# Side-chain edits in a minibinder against a fimbrial-type adhesion protein

The target is a fimbrial-type adhesion domain-containing protein from Erwiniaceae.

Target sequence: MKMNKFMLAAAMTFATVSLAHAEDATPGAAAGSQGSGQLSFSGSIVDAPCSIKSESTRQDINLGAISKALLAKADGHSTPAQVNIKLENCELAKDKNGVTITFSGAANDTDDSMLGLAGNASDAGIVFVDNKGQKIKLGEASQPTKLVGSDSTLSFSAYVQQTKATPSIVPGDFTAVANFQLAYQ

Starting binder sequence: DEAQKKEIAALRQELEDAKKEGKPASEVAKGVIKINPVFKKADPENKKEARKLLKEASAHQLKVLKAESQ

Computed backbone of the complex, before any changes:
Amino acid sequence: MKMNKFMLAAAMTFATVSLAHAEDATPGAAAGSQGSGQLSFSGSIVDAPCSIKSESTRQDINLGAISKALLAKADGHSTPAQVNIKLENCELAKDKNGVTITFSGAANDTDDSMLGLAGNASDAGIVFVDNKGQKIKLGEASQPTKLVGSDSTLSFSAYVQQTKATPSIVPGDFTAVANFQLAYQ
Amino acid sequence: DEAQKKEIAALRQELEDAKKEGKPASEVAKGVIKINPVFKKADPENKKEARKLLKEASAHQLKVLKAESQ
Repeated sequence: MKMNKFMLAAAMTFATVSLAHAEDATPGAAAGSQGSGQLSFSGSIVDAPCSIKSESTRQDINLGAISKALLAKADGHSTPAQVNIKLENCELAKDKNGVTITFSGAANDTDDSMLGLAGNASDAGIVFVDNKGQKIKLGEASQPTKLVGSDSTLSFSAYVQQTKATPSIVPGDFTAVANFQLAYQ
Repeated sequence: DEAQKKEIAALRQELEDAKKEGKPASEVAKGVIKINPVFKKADPENKKEARKLLKEASAHQLKVLKAESQ
């Protein structure tokens, strides 16, 4: 019989080191068999008086199905789609409560003030317009919007505009990406 | 114009590095933001290359955005 107190004491001394490591290696293997997943967190800490709601930091805007005949007309453009940027937890000085927005991205080949369309060869680009109907040229700051209170929404519109008097309009899908930057007073 | 050419080359290198390092869409976007004013101010000789760089950077941003959405 190998039950001997000296072997047990030696195993306890040896097992004390191993038990510490074995306790760290205890089986939790069954936990993954009932469902498991990964969470990835990302974000940004910025030196700015407002936070941007997470839903506003990345948005997919569907401009719909746009008629070729509409864009081929003189001054042809699509119906504007609204874009909202939600600001929260603002701590603004009363005399420094203005905000501008600047859009950046690949410019249209014909008109550098417009965002270019990717994957489509039409003579057309995307125009941004503020809530007062003024165009916001790509790469240029908008007119200031006065923020009131701790939560505010910046509202803009985007639409597809033909870029030539006699535009070549090619049916098909397109994509575009724009970045925005806010500047406070 | 030589300063502009060097600036465009540095931004192109930055884009290539971002591709190799697999930078996230937010970091690629910062590069696009840097390229826009260079493109706007580029003289005619450099404007074609700046436009090409801007298109490539924006296309890469879109590619990374799509990958991050899946």

All structures and outcomes here are computational predictions, and real binding may differ.

## 1. K55I

With K55I, in the binder's third helix, computed binding goes down, and the starting design remains the template for further edits. Lys55 forms a salt bridge with target Asp109, whereas isoleucine only grazes that residue and Ala106. Binder Arg51 also loses its salt bridge to target Asp112. New hydrogen bonds from binder Arg51 and Ser58 to the target backbone apparently cannot replace charge pairing with this acidic loop.

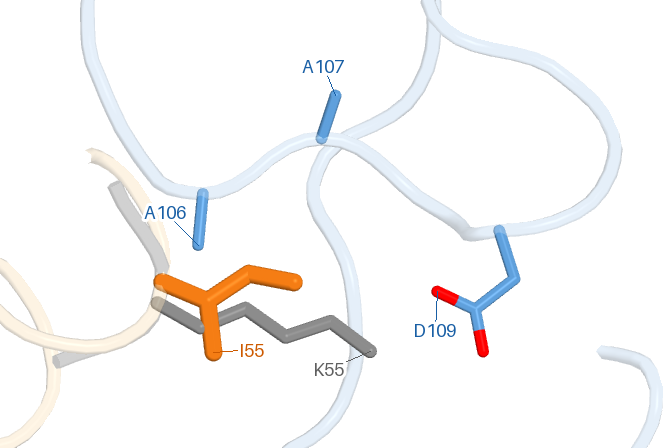
K55I beside target Ala106, Ala107 and Asp109, with the old side chain gray, the new one orange and target residues blue. Only one of the repeated predictions is pictured each time, with dashes for its possible hydrogen bonds; the description keeps to bonds found in a majority of the models.

## 2. I33M

I33M, in the second helix, leaves predicted affinity essentially unchanged and is not kept. Methionine rests against target strand residues Asn179 and Gln181 just as isoleucine does, suggesting that either hydrophobic side chain can cover this surface.

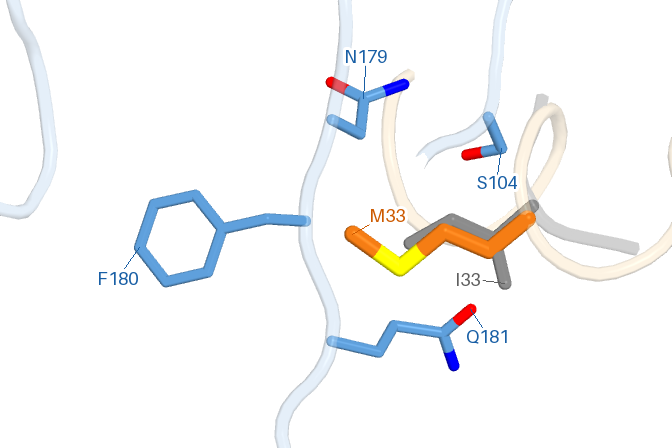
I33M with target Ser104, Asn179, Phe180 and Gln181.

## 3. A29G

The predicted effect of A29G is positive, and this design becomes the template. Both alanine and glycine at this second-helix position make only marginal contact with target Asn179. The gains lie elsewhere: binder Val32 now meets target Ser104, and the backbone of binder Leu65 hydrogen-bonds to target Arg58. Removing a methyl group may let the helices settle closer to the target.

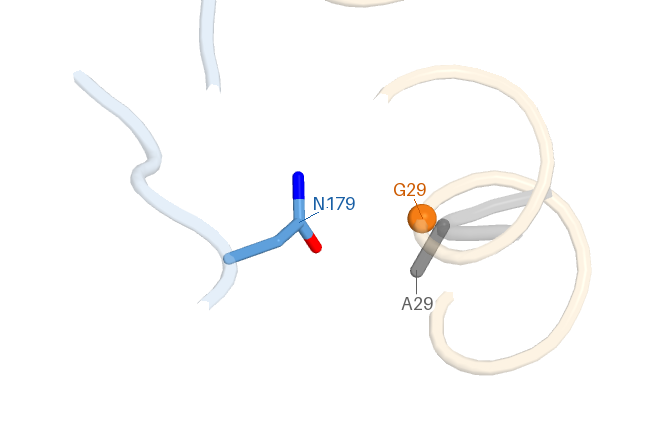
A29G next to target Asn179.

## 4. K66H

Computed binding holds roughly steady with K66H, so the template keeps Lys66. Histidine gives up the lysine's contact with target Thr175, late in the third helix. The hydrogen bonds from binder Asn36 to target Gly105 and from binder Leu65 to target Arg58 also disappear. The contacts do not explain why these losses cost so little.

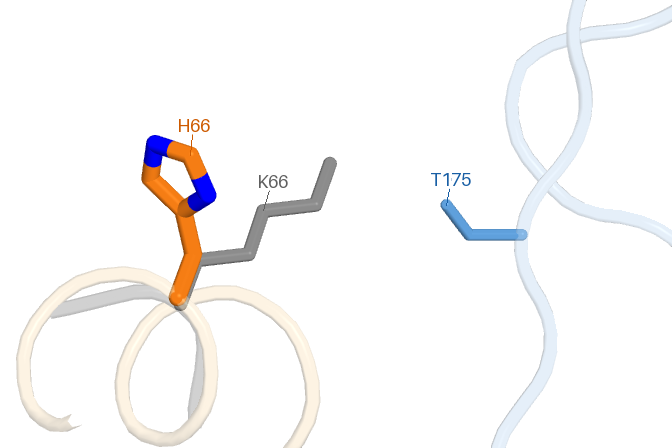
K66H next to target Thr175.

## 5. I33N

Predicted affinity is much lower with I33N, and the edit is dropped. Asparagine hydrogen-bonds to target Ser104 and touches Gln181, but loses the isoleucine's packing against target Asn179. Since methionine is tolerated here, the position probably needs nonpolar bulk more than a hydrogen bond.

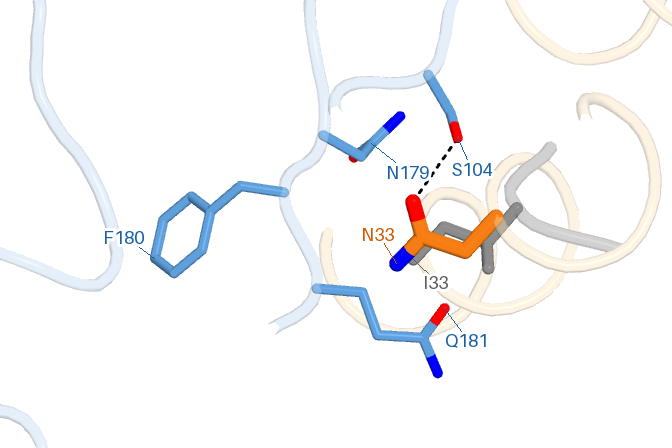
I33N with target Ser104, Asn179, Phe180 and Gln181.

## 6. S58F

S58F has a strongly negative predicted effect, leaving the template as it is. The small Ser58, in the third helix, lies against target Ala106, and with phenylalanine there the binder cannot be placed reliably. The likely reason is a lack of room for an aromatic ring.

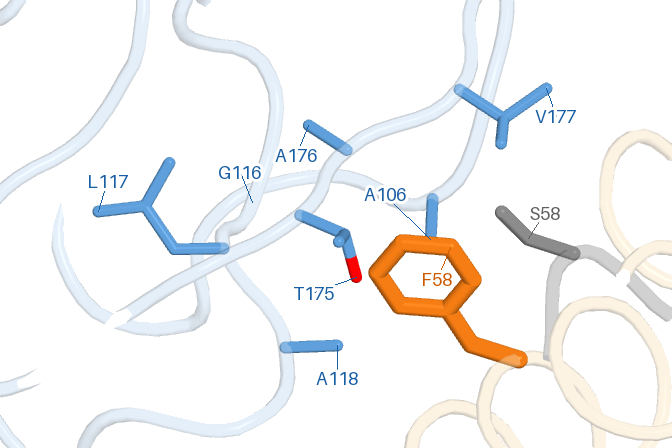
S58F among target residues including Ala106, Ala118, Thr175 and Val177.

## 7. F39W

Computed binding goes up with F39W, which enters the template. Like phenylalanine, tryptophan reaches from the second helix to target Ala107 and Asp112, but the surrounding contacts shift. Binder Asn36 moves its hydrogen bond from the backbone of target Gly105 to that of Gly139, and binder Lys40 gains one to the backbone of target Leu138. Some packing against target Glu140 and Ala106 is lost. The larger ring may help by nudging the helix toward the target's Leu138 loop.

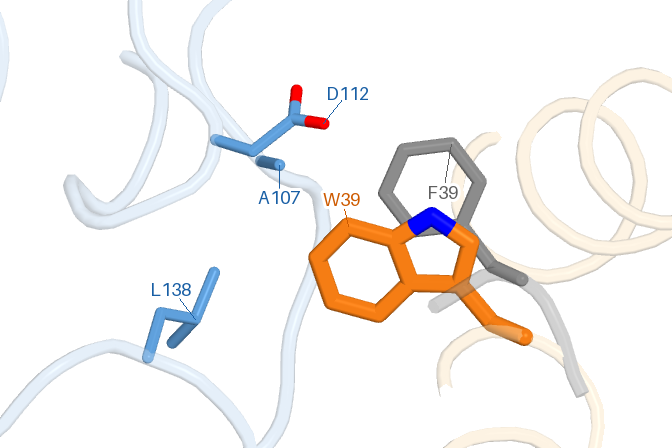
F39W with target Ala107, Asp112 and Leu138.

## 8. G29A

Restoring alanine with G29A sends computed binding sharply down, so Gly29 stays. Contact with target Asn179 is still marginal, yet binder Val32 leaves target Ser104 and binder Arg51 loses its salt bridge to target Asp112. The Val32 contact thus comes and goes with glycine, supporting the idea that this position governs how closely the helix sits.

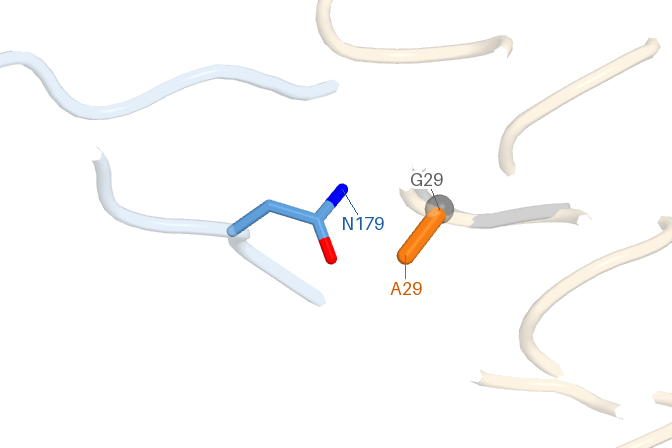
G29A near target Asn179, with the old binder superimposed on the new pose.

## 9. W39K

W39K makes predicted affinity far lower and is discarded. The ring that covers target Ala107 and Asp112 is gone, and no dependable binding arrangement emerges. Although lysine might seem a natural partner for the aspartate, this site appears to prefer a broad aromatic face.

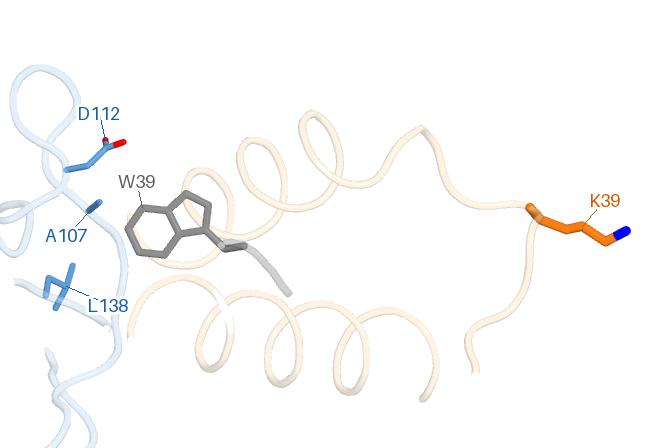
W39K overlaid on the earlier design's pose, with target Ala107, Asp112 and Leu138.

## 10. K55L

For K55L the predicted effect is strongly negative, and the template retains lysine. Lys55 lies against target Ala106 and pairs with Asp109, while the leucine design has no well-defined position on the target. Isoleucine also fares poorly here, which points to the positive charge as the useful feature.

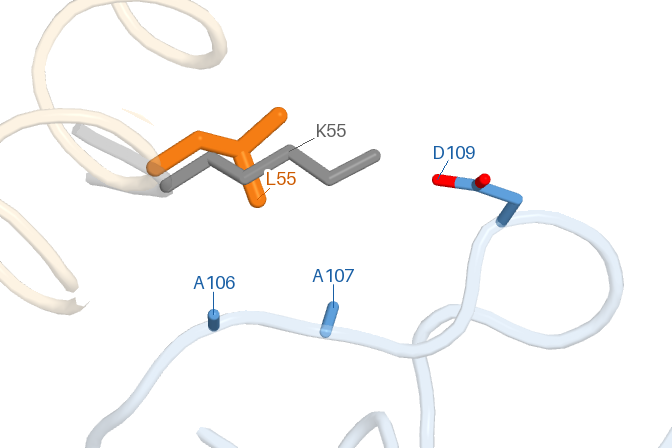
K55L beside target Ala106, Ala107 and Asp109.

## 11. R51Q

Predicted affinity is lower with R51Q, which is not carried forward. From the third helix, Arg51 hydrogen-bonds to the backbone of target Asn108 and forms a salt bridge with Asp112. Glutamine merely brushes target Asp109, presumably lacking both the reach and the charge for this loop.

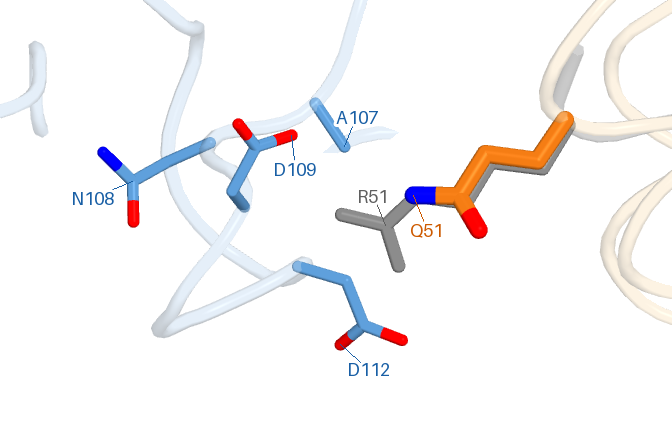
R51Q with target Ala107, Asn108, Asp109 and Asp112.

## 12. N36M

N36M gives higher predicted affinity and joins the template. In the second helix, Asn36 touches target Ser104 and Gly139 and hydrogen-bonds to the latter's backbone. Methionine forgoes that bond but extends the packing to target Gly105 and Leu138. This broader coverage by a flexible, nonpolar side chain seems to outweigh both the missing bond and the lost contact between binder Lys55 and target Ala106.

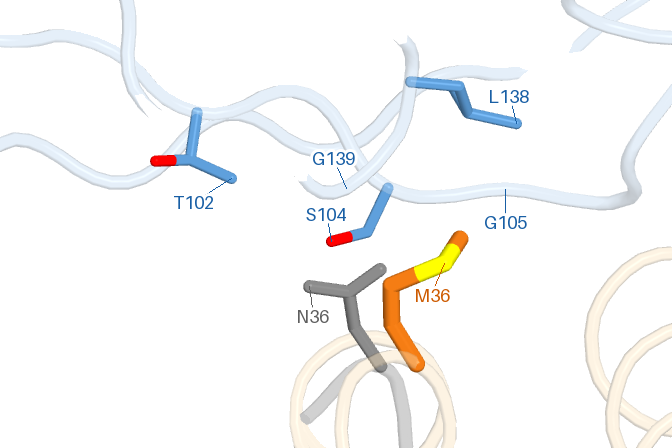
N36M among target Thr102, Ser104, Gly105, Leu138 and Gly139.

## 13. Q61N

Computed binding goes down steeply with Q61N, and the template is unchanged. Gln61, in the third helix, leans on target Val177 and hydrogen-bonds to Asn179. With asparagine, the binder's placement becomes uncertain. The amide survives on a side chain one methylene shorter, so reach may be critical, although asparagine's poorer fit in helices could contribute.

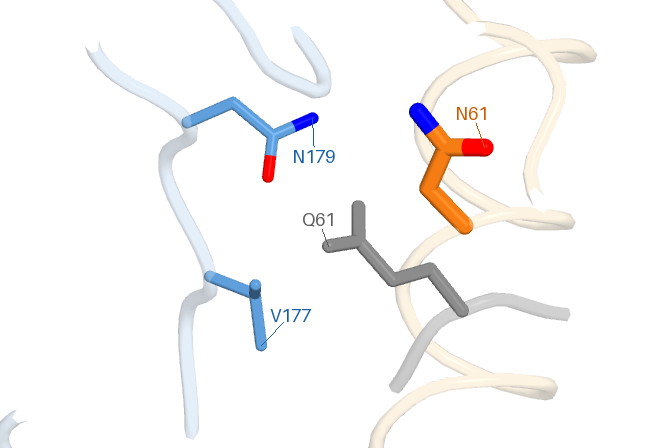
Q61N beside target Val177 and Asn179.

## 14. K40R + K55S + Q61M

Together, K40R + K55S + Q61M have a large negative predicted effect, and none is kept. In the template, Lys40 bonds to the backbone of target Leu138 and pairs with Glu140, Lys55 pairs with target Asp109, and Gln61 hydrogen-bonds to target Asn179. The edited design yields no trustworthy complex. Losing the charge at 55 and the amide at 61 is a plausible cause, but the individual effects cannot be separated.

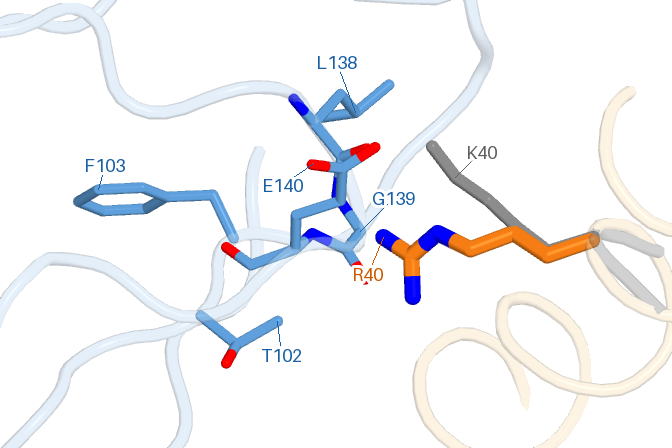
K40R overlaid on the earlier design's pose, with target Thr102, Phe103, Leu138, Gly139 and Glu140.

## 15. A9E + W39F + K66H

With A9E + W39F + K66H, computed binding goes up, and all three edits are kept. Position 9, in the first helix, has no stable target contact before or after. Phe39 covers target Ala107 and Asp112 as tryptophan does, and His66 again lets go of target Thr175. Target Gly105 now meets binder Val32 instead of Met36. These changes do not clearly explain the gain, and no single edit can be credited: in earlier templates, K66H alone is neutral and tryptophan is favored over phenylalanine.

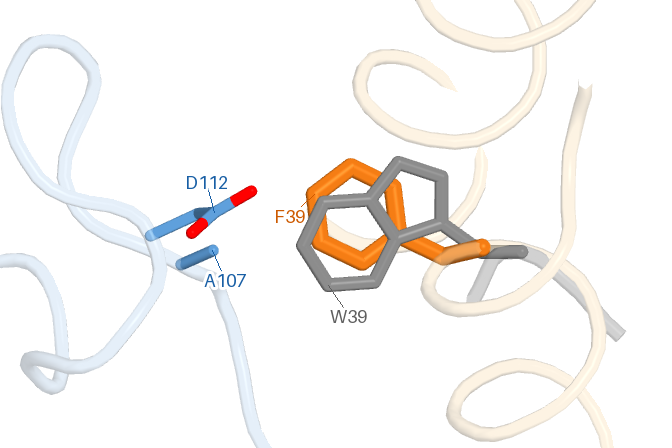
W39F beside target Ala107 and Asp112.

## The final design and the target's preferences

Design 15 is the best overall, with much higher predicted affinity than the starting binder, from which it differs by A9E + A29G + N36M + K66H.

Final binder sequence: DEAQKKEIEALRQELEDAKKEGKPASEVGKGVIKIMPVFKKADPENKKEARKLLKEASAHQLKVLHAESQ

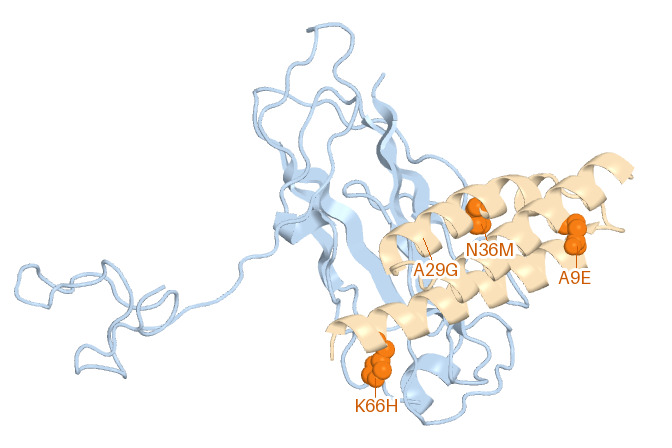
The final complex, with the target pale blue, the binder pale orange and side chains that differ from the start as orange spheres.

The binder's second and third helices carry the interface. On the second, the predictions favor glycine at 29, with Val32 against target Ser104 and Gly105. They also favor isoleucine or methionine at 33 over target Asn179 and Gln181, methionine at 36 between target Ser104 and the Leu138 loop, and an aromatic ring at 39 over target Ala107 and Asp112.

On the third helix, they favor positive Arg51 and Lys55 facing target Asp112 and Asp109, a small residue at 58 against target Ala106, and glutamine at 61 reaching target Asn179. Other contacts are not tested individually: binder Lys40 and Glu68 pair with target Glu140 and Arg58, respectively, while binder Leu54, Leu62 and Leu65 add nonpolar packing.

The predictions argue against even a methyl group at 29, a short polar residue at 33, lysine at 39, loss of charge at 51 or 55, a bulky ring at 58 and a shortened side chain at 61.